# Designing a minibinder for a four-helix bundle

The target is a four-helix bundle protein from a Patescibacteria bacterium, possibly one domain of a longer chain. Its site is a mostly helical surface where charged and polar side chains surround patches of leucine, isoleucine and tyrosine.

Target sequence: MKYHEHYSYQIGYKLSNIIWKIVKKWDYFSQDTIGKQLVRSIDAISSNIAEGWHRYYKKDKILFFNYSRSSFYESLDFINKAINRNLITKEESQIIQNLIREFPKSMNGLIKGTKENLKK

Starting binder, 94 residues: GDEEEDKKIDKAVKKTVAKATKAVAKALKKGKKEKDPDKRAKSIVKTAKKAAADLMKAIMKTKNEKLQDFVTDVISKIWDIVGETLYTVTFLNQ

Backbone model:
Amino acid sequence: MKYHEHYSYQIGYKLSNIIWKIVKKWDYFSQDTIGKQLVRSIDAISSNIAEGWHRYYKKDKILFFNYSRSSFYESLDFINKAINRNLITKEESQIIQNLIREFPKSMNGLIKGTKENLKK
Amino acid sequence: GDEEEDKKIDKAVKKTVAKATKAVAKALKKGKKEKDPDKRAKSIVKTAKKAAADLMKAIMKTKNEKLQDFVTDVISKIWDIVGETLYTVTFLNQ
Repeated sequence: MKYHEHYSYQIGYKLSNIIWKIVKKWDYFSQDTIGKQLVRSIDAISSNIAEGWHRYYKKDKILFFNYSRSSFYESLDFINKAINRNLITKEESQIIQNLIREFPKSMNGLIKGTKENLKK
Repeated sequence: GDEEEDKKIDKAVKKTVAKATKAVAKALKKGKKEKDPDKRAKSIVKTAKKAAADLMKAIMKTKNEKLQDFVTDVISKIWDIVGETLYTVTFLNQ
């Protein structure tokens, strides 16, 4: 299995594309402040999975998968702020919500599988 | 010797776990009293992120594989508990 076939990576990648399209619609002030932070953190979800996938040692893999998980929850905090500031519409929120619901289970499985199945 | 150093490291890791879990529990308790969803979510995420980072550093220091696995599970549980609050604040209390 290649890294981009894992469900956690696919969710992160889809979120990146969705968030990019949303943020591109924002006014410059919103893009330059919360937009930059959200795009950076959402893109880090998939990037850190790709990085961890290619690490040799179990601890290195778990480190990067945890970076991905931390970036995911940081992104959720920025999404909450964006919703409260009316920068994300209800329709956009519903699309994001489904992906947000699935990522924790998928990432927990990836970390558990790495922890239990690698001998180092 | 090296065995004494390993025992000191493992003891420090266990202390880090206790400190991190207490910090998260405190943030969640304080968050229940916070009416502003932005302040509630920000505080909880900041605390969980710091706790996870500290626990990950602890994993990197110890050679004890059982302790590494335990701390990995603690990080996952912290995010599971915090994540339920964040999901609710973001999507269910709009």

All structures and binding effects here are predicted by computation, not measured in a laboratory. Each round makes swaps in the reference, the best design so far. Residues belong to the binder unless marked as the target's.

## The aromatic side chains and the charged edge

Problem: What do glutamine in place of Ala41 and alanine in place of Phe91 do?

Solution: Predicted binding is much weaker. Gln41, on helix 2, adds hydrogen bonds to target Asp77 and Asn80. On helix 3, however, alanine cannot fill the space Phe91 occupies against target Leu76, Ile83, Gln97 and Ile100. Lost nonpolar burial is a likely cost, though neither swap is tested alone.

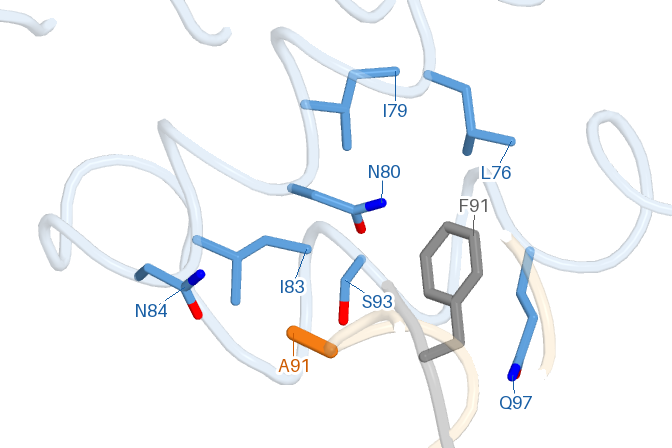
Alanine in place of Phe91 near target Leu76, Ile83 and Gln97, with the old side chain gray, the new orange and target residues blue. Only one of the repeated predictions is pictured each time, with dashes for its possible hydrogen bonds; the discussion ignores those that don't recur across predictions.

Problem: How does the binder fare with tyrosine in place of Asp69 and glutamine in place of Asp73?

Solution: It is a far poorer predicted binder, with no reliable placement on the target. In the reference, these helix 3 aspartates form salt bridges with target Lys58 and Lys115, respectively. Removing both charges while adding a bulky ring may be too disruptive.

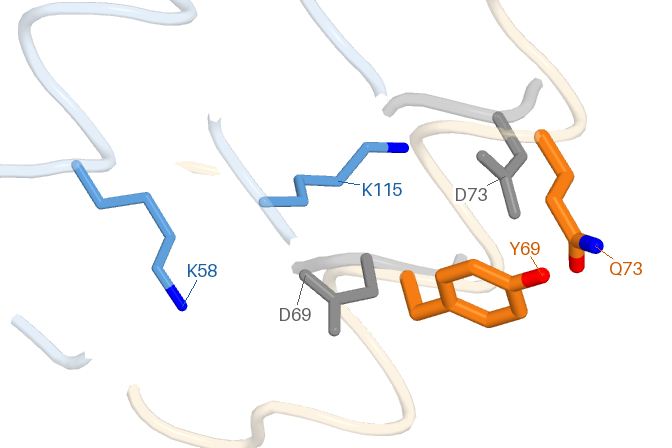
Tyrosine in place of Asp69 and glutamine in place of Asp73, near target Lys58 and Lys115.

Problem: What follows from glutamate in place of Asp73, isoleucine in place of Tyr87 and asparagine in place of Gln94?

Solution: Predicted affinity decreases sharply, and the binding geometry becomes uncertain. Tyr87 hydrogen-bonds to target Gln97 and Arg101 and rests against target Ile100; isoleucine has neither its ring nor its hydroxyl. The swaps also alter the bridge to target Lys115 and the loop residue touching target Ile83, so blame cannot be assigned.

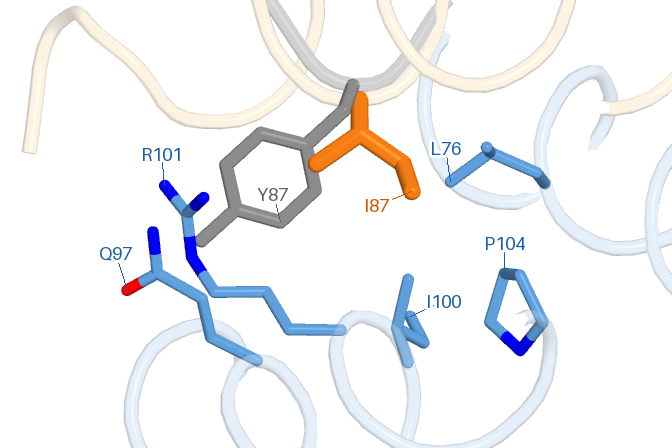
Isoleucine in place of Tyr87, near target Gln97, Ile100 and Arg101.

Problem: What about asparagine in place of Asp38 and glutamate in place of Trp79?

Solution: Predicted binding is far weaker. Position 38, on helix 2, loses its hydrogen bonds to target Asn80 and Asn84. Glu79 still reaches target Arg69 and Tyr73 and hydrogen-bonds to target Ser70, but probably covers this central patch less well than tryptophan's broad ring.

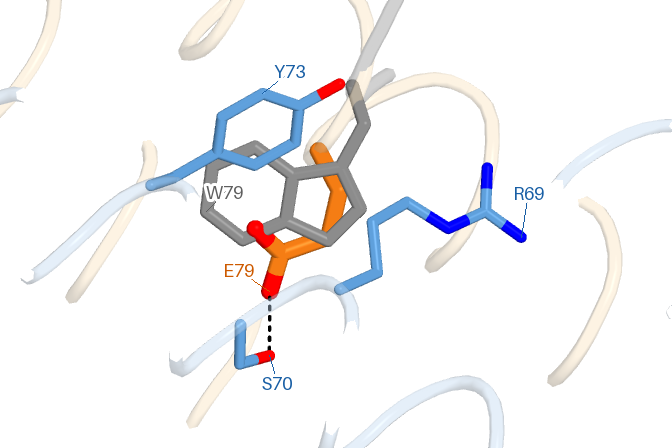
Glutamate in place of Trp79, near target Arg69, Ser70 and Tyr73.

Problem: What happens with glutamate in place of Lys42 and serine in place of Asp69?

Solution: Predicted affinity increases, and this design becomes the reference. Ser69 trades the salt bridge with target Lys58 for a hydrogen bond to target Lys115. Glu42, like the lysine, only grazes target Asp77 and Lys81. Its charge may suit that neighboring lysine, but either swap could be responsible.

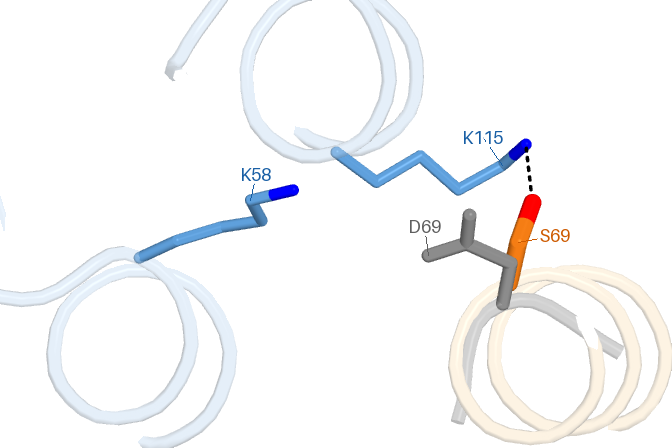
Serine in place of Asp69, near target Lys58 and Lys115.

## The polar face of helix 2

Problem: How do glutamine in place of Glu42 and leucine in place of Ala52 compare?

Solution: The result is a poorer predicted binder. Both positions go from glancing contact to no lasting contact. Asp38 also loses its hydrogen bonds, and Lys49 its salt bridge to target Glu74, suggesting that helix 2 shifts.

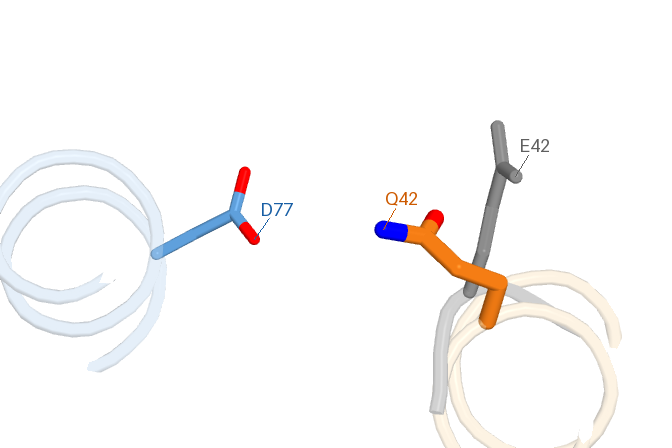
Glutamine in place of Glu42 near target Asp77, with the old binder laid onto the new pose.

Problem: What comes of asparagine in place of Asp38 and arginine in place of Ser69?

Solution: Predicted affinity decreases greatly. Asn38 keeps the hydrogen bonds to target Asn80 and Asn84. Arg69 lies against target Lys115 without serine's hydrogen bond. Both swaps make the binder more positive near target lysines, which may be unfavorable.

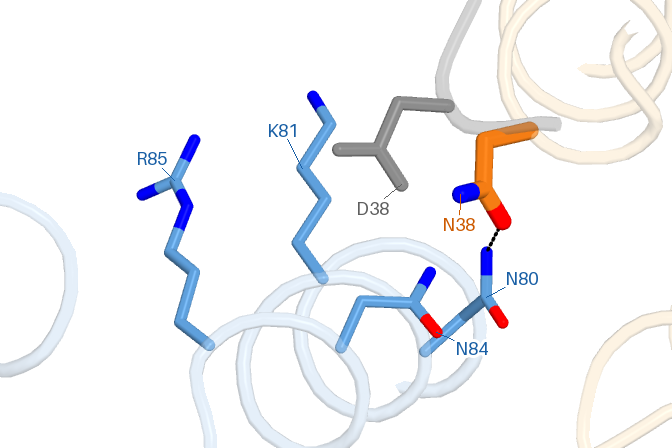
Asparagine in place of Asp38, near target Asn80, Lys81, Asn84 and Arg85.

Problem: What if asparagine stands in place of Asp38, Glu42 and Leu86?

Solution: Predicted binding is much weaker, and the model cannot place the binder with confidence. The swaps remove negative charge near target Lys81 and make polar a side chain that covers target Tyr73 and Leu76. Either change could matter.

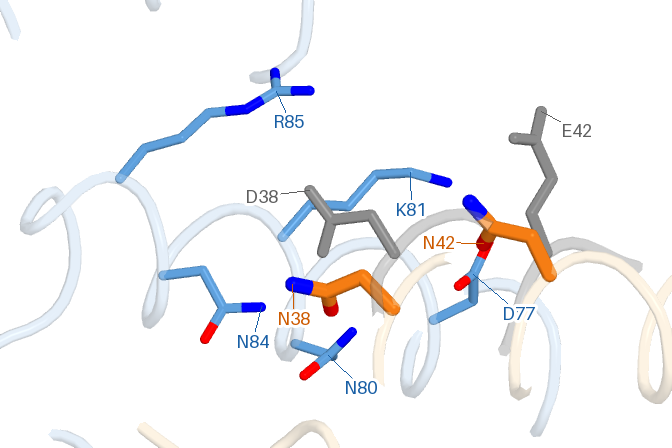
Asparagine in place of Asp38 and Glu42 near target Asp77, Lys81 and Arg85, with the variant laid onto the earlier pose.

## The middle of the interface

Problem: What is the effect of isoleucine in place of Met56, glutamate in place of Asp73 and leucine in place of Ile75?

Solution: This is a much poorer predicted binder. Flexible Met56 on helix 2 spans target Ile62, Leu63 and Asn66, whereas branched isoleucine meets target Leu63 and Tyr67. Glu73 loses the bridge to target Lys115, and position 75 stays marginal. An altered fit at position 56 may contribute.

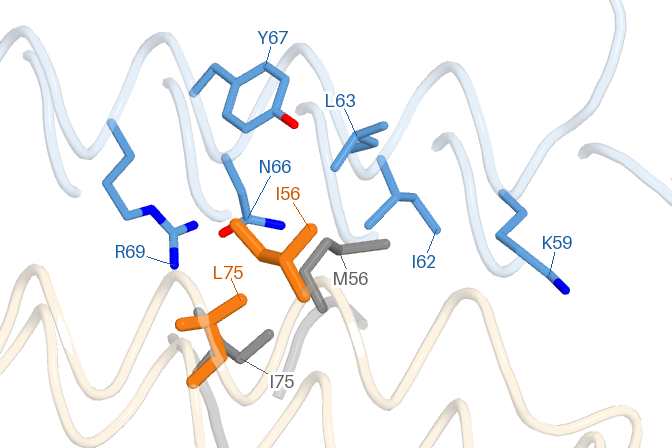
Isoleucine in place of Met56 and leucine in place of Ile75, near target Ile62, Leu63, Asn66 and Tyr67.

Problem: How do glutamine in place of Trp79 and asparagine in place of Asp80 fare?

Solution: Predicted affinity decreases steeply. Asn80 keeps the hydrogen bond to target Asn108, and Gln79 adds hydrogen bonds to target Ser70 and the backbone of target Tyr73. Yet Asp38 and Lys49 lose their polar links. As with glutamate at 79, new hydrogen bonds seem a poor exchange for the ring.

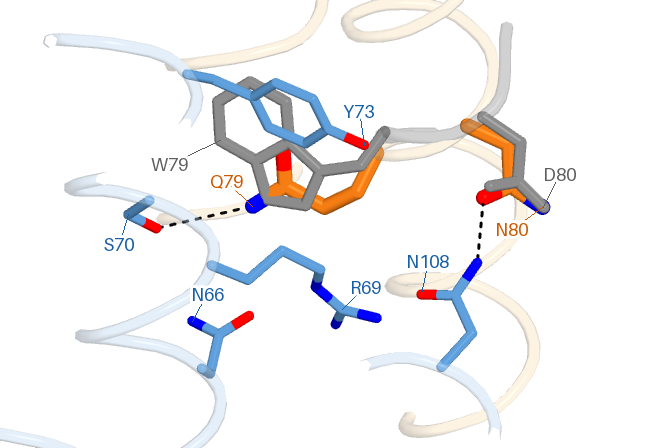
Glutamine in place of Trp79 and asparagine in place of Asp80, near target Arg69, Ser70, Tyr73 and Asn108.

Problem: What do valine in place of Ser76 and threonine in place of Val89 bring?

Solution: Predicted binding is far weaker, despite new salt bridges elsewhere. Valine cannot make serine's hydrogen bond to target Arg69, a plausible cost. Position 89 only brushes target Asn80 before and after.

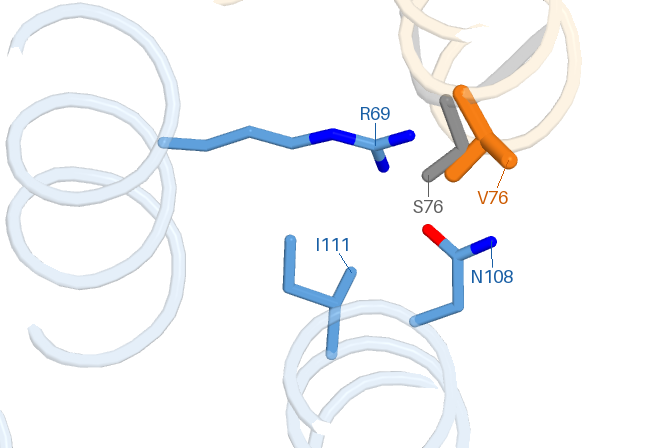
Valine in place of Ser76, near target Arg69, Asn108 and Ile111.

Problem: What results from asparagine in place of Asp38, methionine in place of Val45 and aspartate in place of Ile75?

Solution: Predicted affinity decreases greatly. Asn38 retains its hydrogen bonds, Met45 reaches target Tyr73 as well as Asp77, and Asp75 pairs with target Arg69. These gains do not explain the outcome, though Met56 does lose target Ile62 and Ser69 its bond to target Lys115.

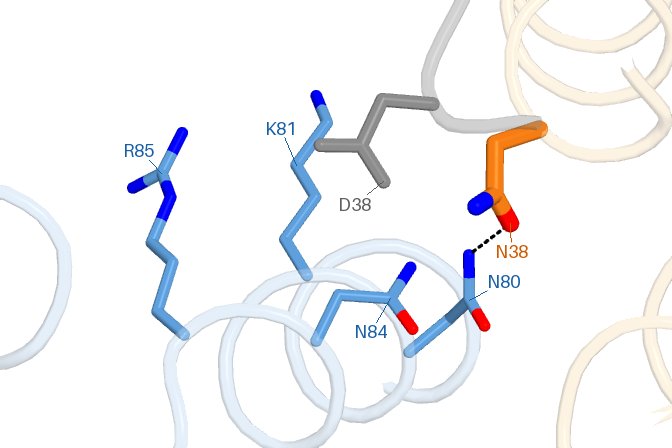
Asparagine in place of Asp38, near target Asn80, Lys81 and Asn84.

## Along helix 3 and its neighbors

Problem: What happens with glutamate in place of both Gln68 and Asp73?

Solution: Predicted binding is essentially unchanged, so the reference stays. Glu68 rests against target Lys59 as glutamine does, and Glu73 keeps the bridge to target Lys115. The longer acid is tolerated here, suggesting that it does not alone explain the earlier losses.

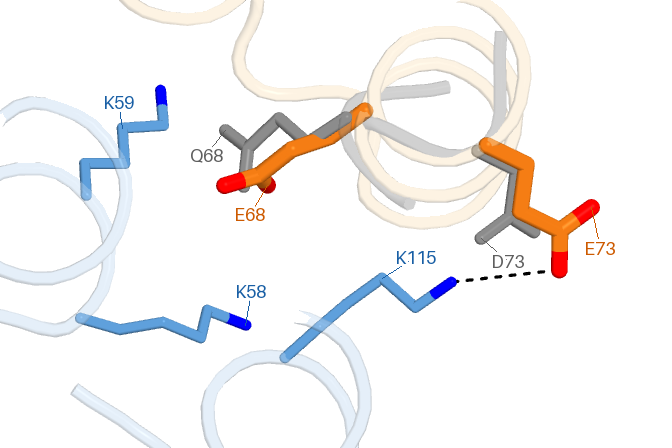
Glutamate in place of Gln68 and Asp73, near target Lys58, Lys59 and Lys115.

Problem: What about arginine in place of Lys49 and isoleucine in place of both Thr72 and Thr90?

Solution: This is a better predicted binder and becomes the reference. Arg49 keeps the bridge to target Glu74 and adds hydrogen bonds to the side chain and backbone of target Ser70. Ile72 touches target Ile62 as well as Lys115. Ile90 stays against target Leu76 and Asn80 but loses target Ile79. Arginine's extra donors and greater nonpolar burial may both help; no swap is isolated.

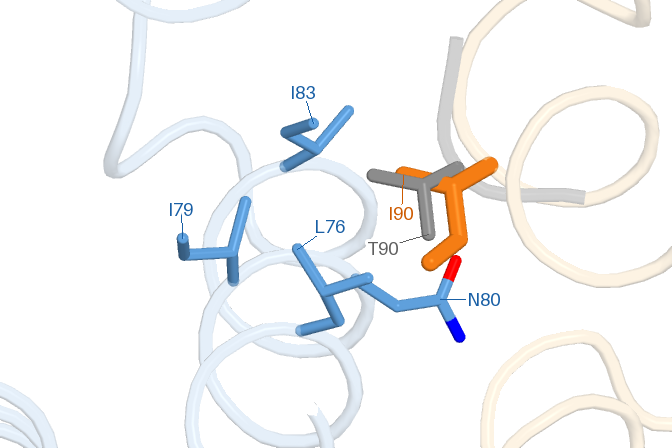
Isoleucine in place of Thr90, near target Leu76, Ile79 and Asn80.

Problem: What follows from aspartate in place of Thr62, tryptophan in place of Ile75 and glutamine in place of Ser76?

Solution: Predicted binding is weaker. Gln76 keeps the hydrogen bond to target Arg69 and reaches target Asn108 and Ile111. Asp62, in a loop, gains a backbone hydrogen bond with target Lys59, while Trp75 remains marginal. The contacts offer no clear explanation.

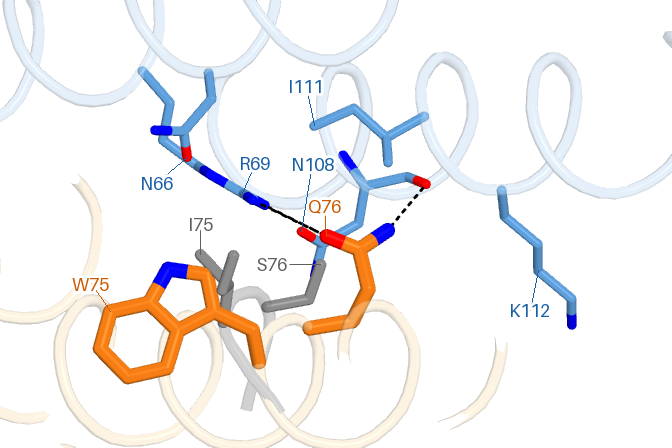
Glutamine in place of Ser76 and tryptophan in place of Ile75, near target Asn66, Arg69, Asn108 and Ile111.

Problem: How do tryptophan in place of Asp38 and threonine in place of Tyr87 fare?

Solution: Predicted affinity decreases sharply. Trp38 leans on target Asn80 and Asn84 but gives up aspartate's hydrogen bond to target Asn84 and salt bridge to target Arg85. Short Thr87 loses the bonds to target Gln97 and Arg101. Both losses probably count.

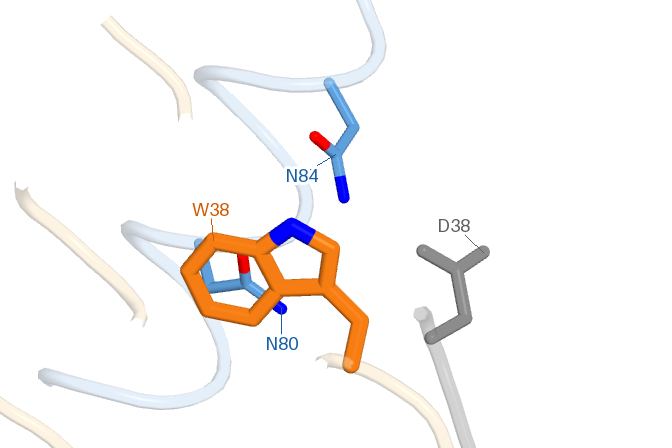
Tryptophan in place of Asp38 near target Asn80 and Asn84, with the old binder laid onto the new pose.

## The whole interface

The best design carries Glu42, Arg49, Ser69, Ile72 and Ile90. It is a far better predicted binder than the start, with a confidently modelled interface.

Final sequence: GDEEEDKKIDKAVKKTVAKATKAVAKALKKGKKEKDPDKRAESIVKTARKAAADLMKAIMKTKNEKLQSFVIDVISKIWDIVGETLYTVIFLNQ

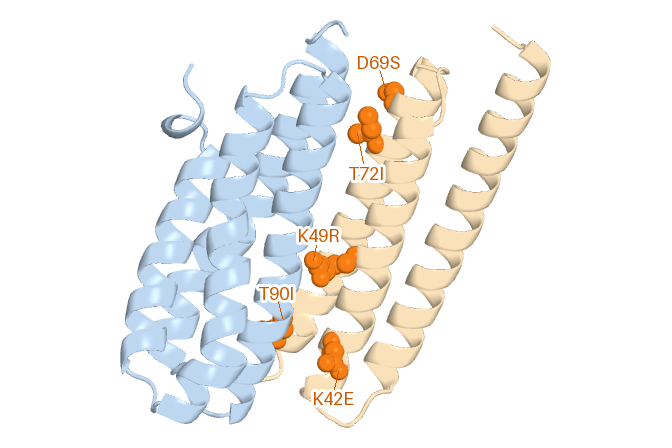
The final complex, with the target pale blue, the binder pale orange and side chains that differ from the start as orange spheres.

Because swaps come in groups, preferences at single positions are inferences. The predictions favor aromatics along helix 3: Trp79 against target Arg69 and Tyr73, Tyr87 bonding to target Gln97 and Arg101, and Phe91 against target Ile83 and Ile100. Nonpolar Met56, Ile72, Leu86 and Ile90 complete the covered surface.

Around these, the predictions favor acids at 38 and 42 near target Arg85 and Lys81, arginine at 49 for target Ser70 and Glu74, and serine at 76 for target Arg69. Target Lys115 is well served by serine at 69 and an acid at 73.

They disfavor replacing the aromatics with smaller side chains, neutralizing Asp38, and putting bulky residues at 69. Extra hydrogen bonds or salt bridges do not by themselves ensure stronger predicted binding.